# Fitting a minibinder to a fungal carbonic anhydrase

A lone tryptophan sits one residue from the end of our target, a carbonic anhydrase from Pleosporales. It belongs to a site that combines an aromatic tail, several arginines and hydrophobic strands.

Here is the target: MSSPGALAVIACNETDSRIDLSRYFNLSAASTKVFKTAGGRTSGAINNIYYADQASRIGMIIVVQHSNCASSAGTTETNIRDDIKALKDSPHVRNDIPIIGYALNTETGQLREVNVPRSAPDAEARRRVLSQMGDFGPFWS

And here is our starting binder, 67 residues long: GMTAREFAQFLRKNAEKHLSGEQRKEFLAGIDKAEKYIDEGDEDKAIDAFYRLYFLMYKFDLFAKLQ

Here is the predicted structure of the unmutated complex.
């Protein structure tokens, strides 16, 4: 089984030594694409994700934002939830790409997955993503 | 096509074959969690567990090795 496409990582462009993405991602892999933006906010990355998806297909998007970011207002968790919603709402981002948001605590170096509220259309898209991985039948059969 | 349970078994076999040490431990714990939510009928949590496994497959470079 081949991969479903490249891993796209949207992360803050801040050059803080406590922010070491290589601890969590294989940044040297040809299948990993990093999009650095102010605060790790996604509005600055949507066009680049669109182009990358057309060129070589994106299989998954990771949104990483860190605590105490100079470029960001609001709470990290709120910003990540808003940004994931913006990705899902964008006509330039395929609706079958799995998206996970992580908050990076710069004091501990730990990533924590941010819980995103679900909707009925989102649930259907999520099931469709899983069916693509294995071309399998009803999820619970 | 595969059921979710069959897919979890497929991934478990590949993790046992291709991963070792802490990588294997982390991946198998993720499989255990997916199977737990499948058994409980909690589709949303099962999907979340599979999304995390999907990420780990990138992290551990497992996609190219699946059999």
């Amino acid at each position: 089984m081949s991969s479903p496409g490249a891993l796209a990582v949207i992360a803050c462009n801040e050059t803080d030594s406590r922010i070491d993405l290589s601890r969590y991602f294989n940044l040297s892999a040809a299948s990993t694409k990093v999009f650095k933006t102010a605060g790790g906010r996604t509005s600055g990355a949507i066009n680049n994700i669109y182009y990358a998806d057309q060129a070589s297909r994106i299989g998954m998007i990771i949104v990483v934002q860190h605590s105490n970011c100079a470029s960001s207002a609001g709470t990290t968790e709120t910003n990540i939830r808003d940004d994931i919603k913006a990705l899902k709402d964008s006509p330039h981002v395929r609706n079958d790409i799995p998206i996970i948001g992580y908050a990076l605590n710069t004091e501990t170096g730990q990533l924590r997955e941010v819980n995103v509220p679900r909707s009925a259309p989102d649930a259907e898209a999520r099931r469709r993503v899983l069916s693509q991985m294995g071309d399998f039948g009803p999820f619970w059969s | 096509g595969m059921t979710a349970r069959e897919f979890a078994q497929f991934l478990r076999k590949n993790a046992e074959k291709h991963l070792s040490g802490e990588q294997r431990k982390e991946f198998l714990a993720g499989i255990d969690k997916a199977e737990k939510y499948i058994d409980e009928g909690d589709e949303d949590k099962a999907i979340d567990a599979f999304y995390r496994l999907y990420f780990l497959m990138y992290k551990f470079d497992l996609f190219a090795k699946l059999q």

All structures and binding effects are computed, and none has been checked by experiment. Edits always refer to the binder, whose third helix supplies most of the starting interface.

## 1. R52D/F63L/L66K

We begin with R52D/F63L/L66K, a predicted loss. Binder Arg52, on helix 3, gives up its salt bridge to target Glu113, and the pose shifts. Charge reversal is a plausible cause, although both edited loop residues also change partners.

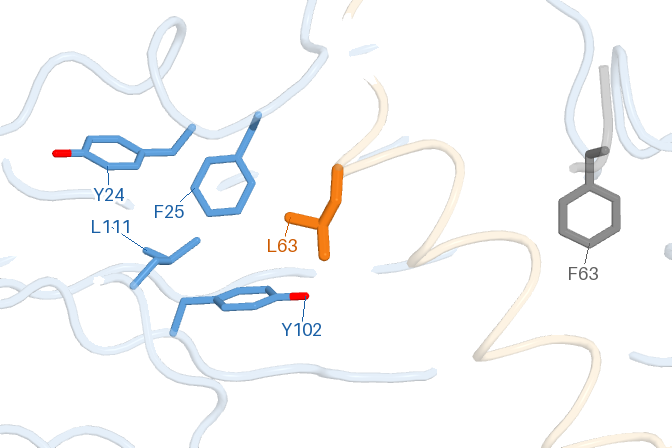
F63L near target Tyr24 and Phe25, with the old binder overlaid on the new pose (old side chain gray, new orange, target blue). The close-ups each come from a single predicted structure, whose polar contacts are dashed; the description keeps to bonds found in a majority of the models.

## 2. R52V/Y58M/F63M

R52V/Y58M/F63M brings a large predicted loss. Binder Tyr58 originally lies against target residues 4–7 and Met60, hydrogen-bonding to the Gly5 backbone. The variant cannot be placed reliably, so its contacts are unknown.

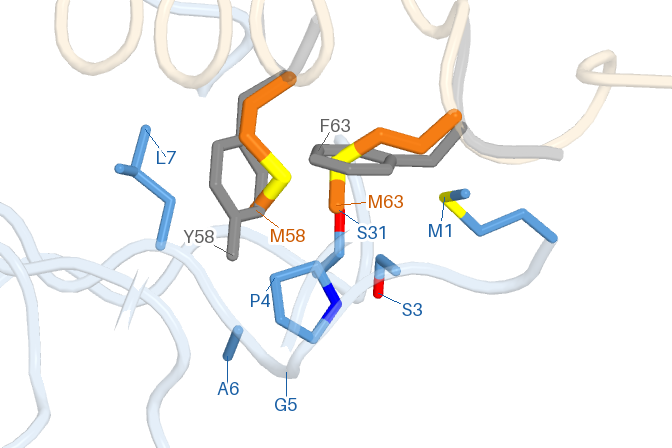
Y58M/F63M overlaid on the earlier pose, near target Pro4, Gly5 and Leu7.

## 3. G1Q/F55L

With G1Q/F55L we get a predicted gain. On helix 3, leucine keeps phenylalanine's contacts with target Phe25, Met60 and Ile62 and adds Leu7 and Tyr102, suggesting a better hydrophobic fit. Binder Gln1 also hydrogen-bonds to the backbone of target Gly137. Either edit could help, and both carry forward.

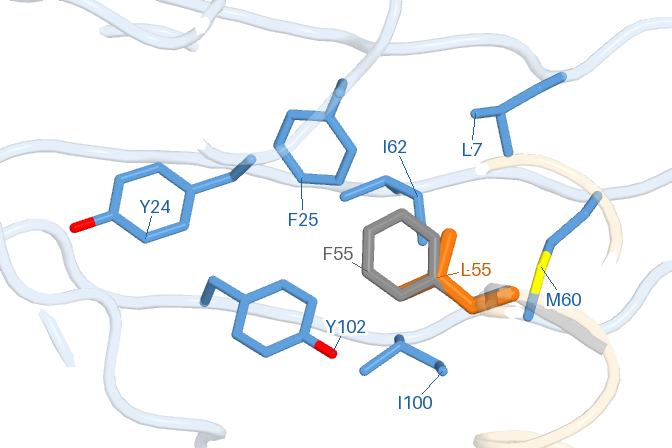
F55L among target Leu7, Phe25, Ile62 and Tyr102.

## 4. Q1G/A4Y

Q1G/A4Y gives a predicted loss. Binder Tyr4, on helix 1, reaches target Leu130, but the edited positions surrender hydrogen bonds to the target backbone at Gly137 and Phe139, which may outweigh the added packing.

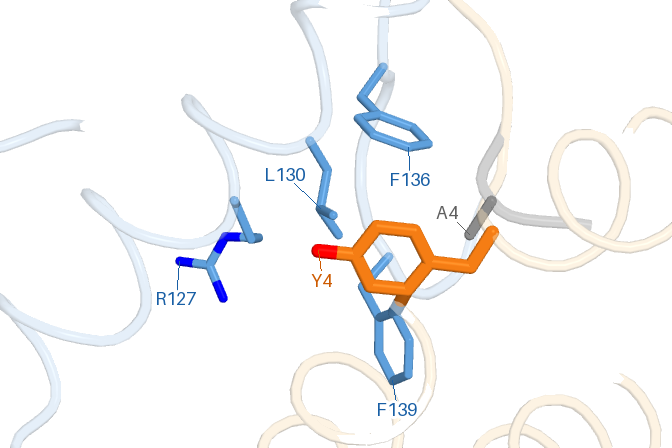
A4Y beside target Leu130 and Phe139.

## 5. I47Y/D48E/F63G

For I47Y/D48E/F63G, the predicted loss is large. The longer acid at binder position 48 switches from target Arg126 to Arg118 and approaches Glu113, which probably repels it. Meanwhile, binder position 47 loses target Leu130, and glycine strips most of the packing from position 63.

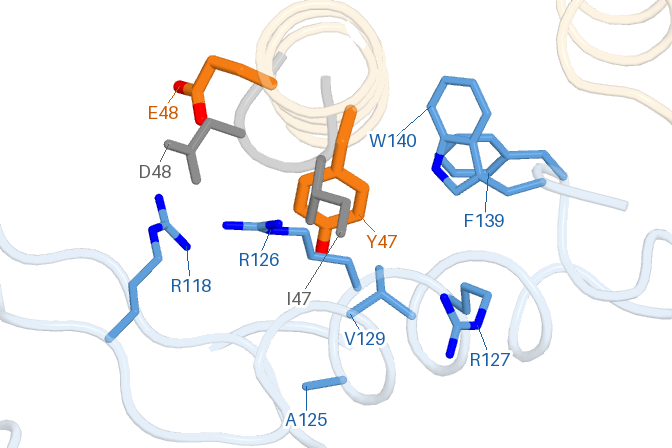
I47Y/D48E near target Arg118, Arg126 and Phe139.

## 6. A4I/Y51E

A4I/Y51E yields a predicted gain. On helix 3, binder Glu51 trades some of tyrosine's packing for a salt bridge to target Arg126, while binder Ile4 meets target Phe136, Phe139 and Trp140. Each seems suited to its surroundings, one charged and one aromatic, and we keep both.

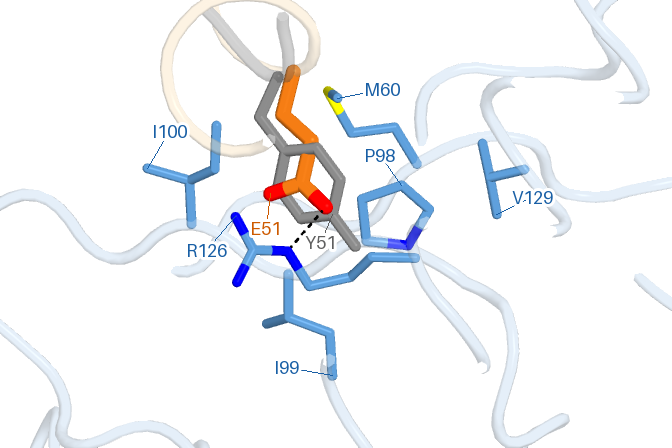
Y51E beside target Pro98 and Arg126.

## 7. I4Y/A29E/K45E

I4Y/A29E/K45E produces a predicted gain, and all three edits enter the best design so far. Binder Glu45 pairs with target Arg118, where lysine had no stable partner. Binder Tyr4 lies against target Arg127, Phe139 and Trp140, while binder Glu29 makes no lasting contact. Notice that tyrosine at position 4 has now accompanied both a loss and a gain: grouped edits cannot be judged singly.

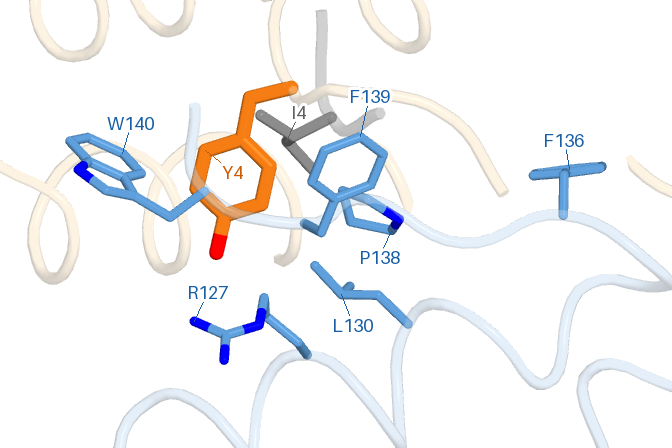
I4Y near target Arg127, Phe139 and Trp140.

## 8. E51L/L66K

A predicted loss follows E51L/L66K. Binder Leu51 packs more widely but cannot form the salt bridge to target Arg126, suggesting that charge matters more here. However, binder position 66 also leaves target Phe136, and the pose moves.

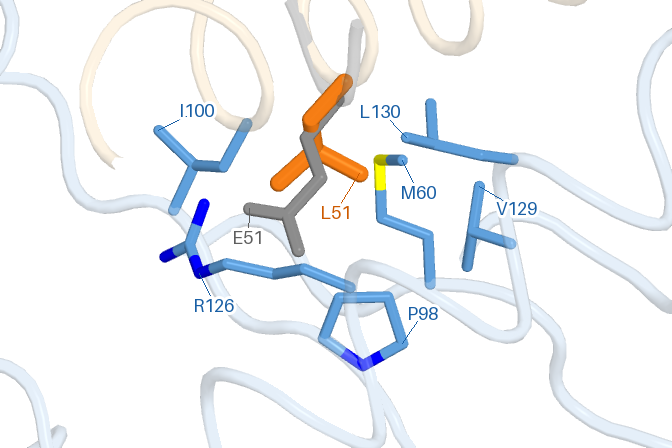
E51L among target Met60, Pro98 and Arg126.

## 9. R52M/Y58G

R52M/Y58G comes out as a large predicted loss, with no dependable pose. Methionine lacks the charge that paired with target Glu113, and glycine has no ring to cover target Pro4 through Leu7. Either absence could be responsible.

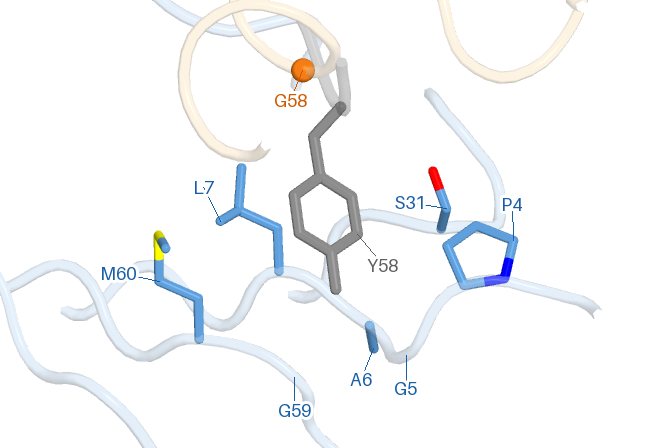
Y58G near target Pro4, Gly5 and Met60.

## 10. M2L/E45Q

M2L/E45Q leads to a predicted loss. Neutral Gln45 on the binder drops the salt bridge to target Arg118, consistent with a useful charge there. Binder position 2 also loses its backbone hydrogen bond to target Phe139, so the cause stays open.

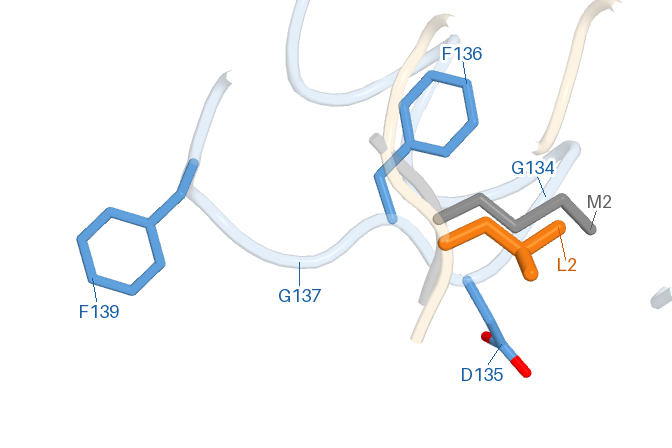
M2L beside target Gly134, Phe136 and Phe139.

## 11. I47E/L55V

With I47E/L55V, we see a large predicted loss. Binder Val55 touches only target Met60, apparently too short to fill leucine's space. Binder Glu47 exchanges packing against target Ala123 and Arg126 for contact with Arg127, without forming a salt bridge.

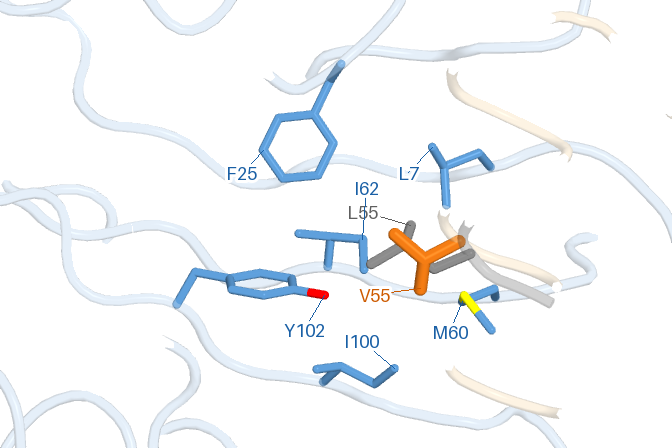
L55V among target Leu7, Phe25, Met60 and Ile62.

## 12. Y4A/D48S/L62F

Y4A/D48S/L62F registers a predicted loss. Binder Ala4 loses touch with the target's aromatic tail. At binder position 48, salt bridges to target Arg118 and Arg126 give way to a hydrogen bond with Arg118. Both changes plausibly hurt, while binder position 62 stays off the interface.

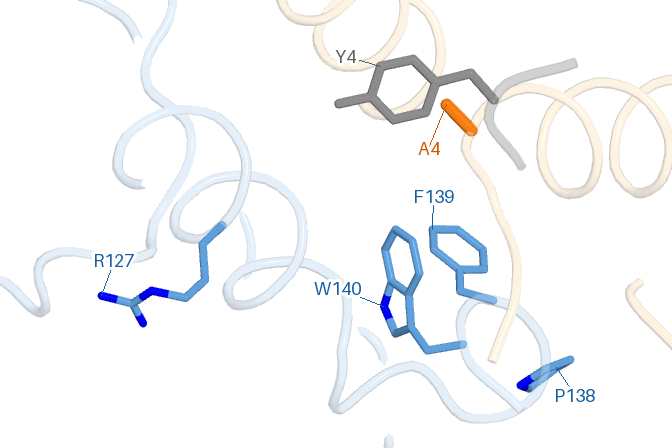
Y4A near target Arg127, Phe139 and Trp140.

## 13. Y4A/E45K/Y54W

The result for Y4A/E45K/Y54W is a predicted loss. On helix 3, binder Trp54 adds contacts with target Met60 and Val129. Any benefit may be masked, since binder Ala4 loses target Arg127 and Trp140, and binder Lys45 cannot pair with target Arg118.

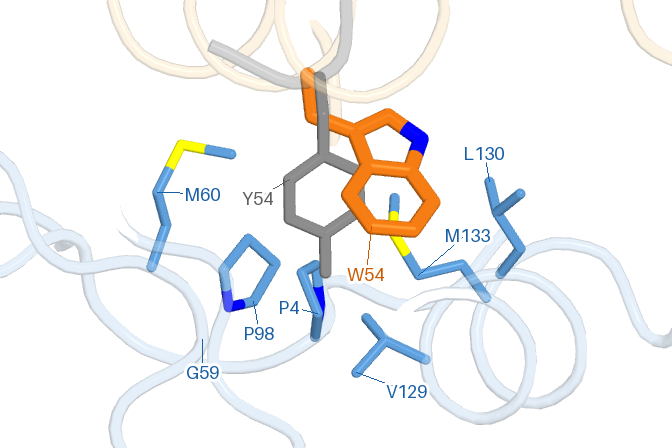
Y54W among target Met60, Val129, Leu130 and Met133.

## 14. E51D/L66V

E51D/L66V leaves predicted binding essentially unchanged. The shorter acid still reaches target Arg126, which may explain the tolerance, and binder position 66 moves from target Phe136 to Met1. The best design so far stands.

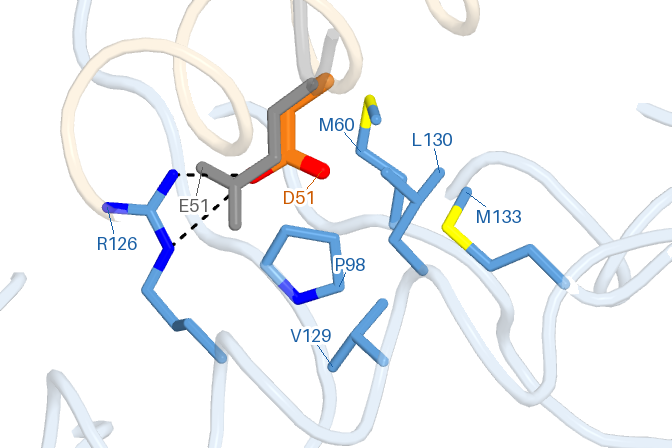
E51D beside target Pro98 and Arg126.

## 15. A46M/L55N/Y58L

A46M/L55N/Y58L incurs a large predicted loss. Without a trustworthy pose, we can only infer why. Polar asparagine seems ill suited to the patch around target Phe25 and Ile62, and leucine lacks tyrosine's hydroxyl for bonding to the target backbone.

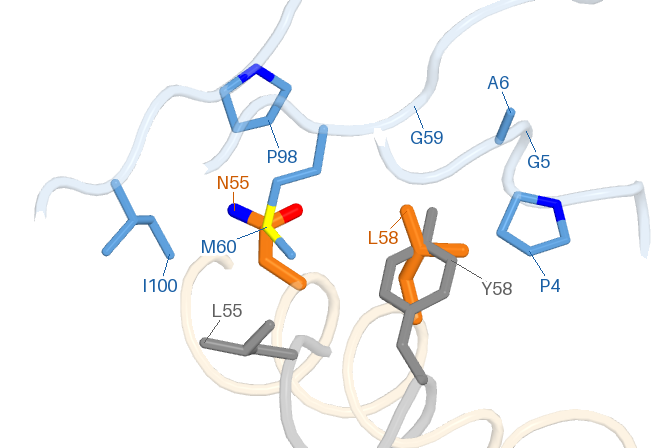
L55N/Y58L near target Pro4, Gly5 and Met60.

## 16. E43F/F63V

From E43F/F63V comes a large predicted loss. Binder Val63 still touches target Pro4, but binder Phe43, on helix 3, finds no steady partner as the pose shifts. Losing glutamate's salt bridge to target Arg127 is a likely contributor.

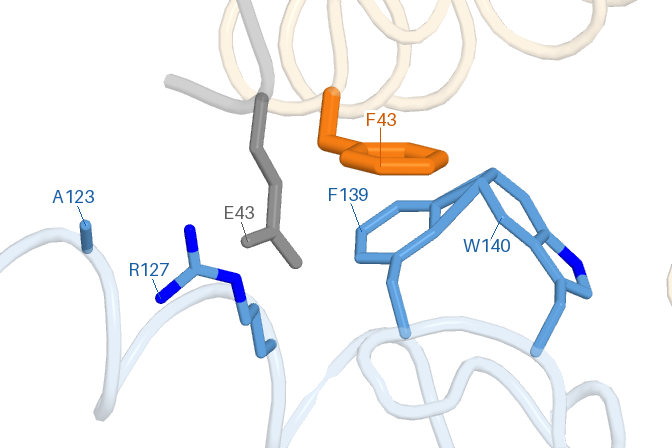
E43F near target Ala123 and Arg127.

## 17. T3W/R52W

T3W/R52W shows a large predicted loss. In a shifted pose, binder Trp3 packs broadly, reaching target Leu130, Phe139 and Trp140, but binder Trp52 forfeits target Ile100 and the salt bridge to Glu113. The new packing apparently cannot compensate.

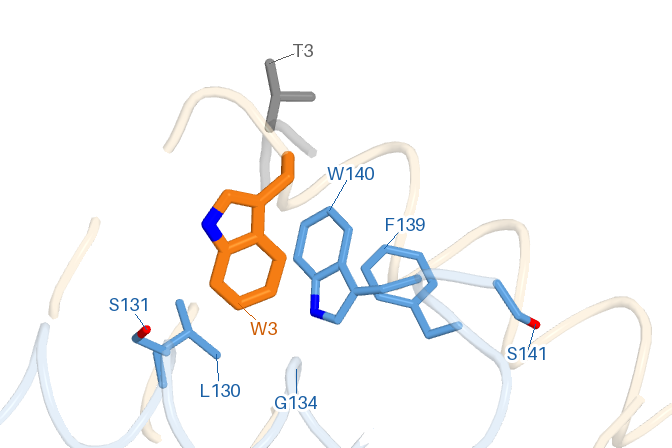
T3W among target Leu130, Phe139 and Trp140.

## What this target wants

The best design overall is design 7: QMTYREFAQFLRKNAEKHLSGEQRKEFLEGIDKAEKYIDEGDEDEAIDAFERLYLLMYKFDLFAKLQ

It carries G1Q/A4Y/A29E/K45E/Y51E/F55L, a large predicted gain over the start, and its interface is modelled with confidence.

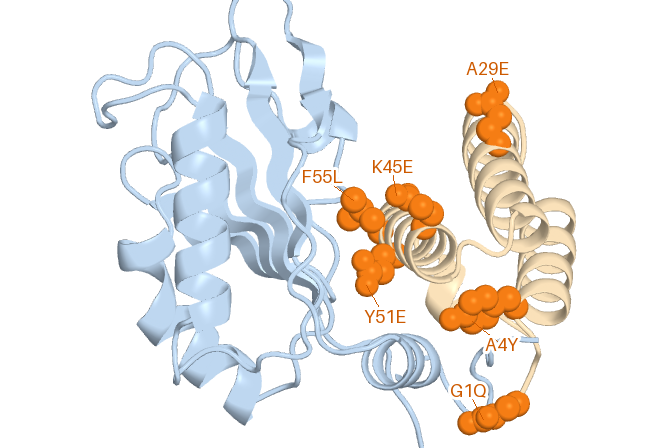
The final complex, with the target pale blue, the binder pale orange and side chains that differ from the start as orange spheres.

The predictions favor a helix 3 whose chemistry changes along its length. First come acids at binder positions 43, 44, 45, 48 and 51, facing target Arg118, Arg126 and Arg127, with binder Ile47 packed among them. Either acid appears acceptable at 51, whereas aspartate looks preferable at 48. Next, binder Arg52 supplies a positive partner for target Glu113.

Farther along, binder Leu55 fills the hydrophobic patch, and binder Tyr58 combines ring packing with hydrogen bonds to the target backbone. On helix 1, isoleucine or tyrosine at position 4, alongside binder Phe7 and Phe10, covers the target's aromatic tail.

The predictions disfavor replacing binder Arg52 or Tyr58, putting a short or polar residue at 55, and trading salt bridges for bulk. Because every design changes several residues, these preferences remain inferences from the combined pattern.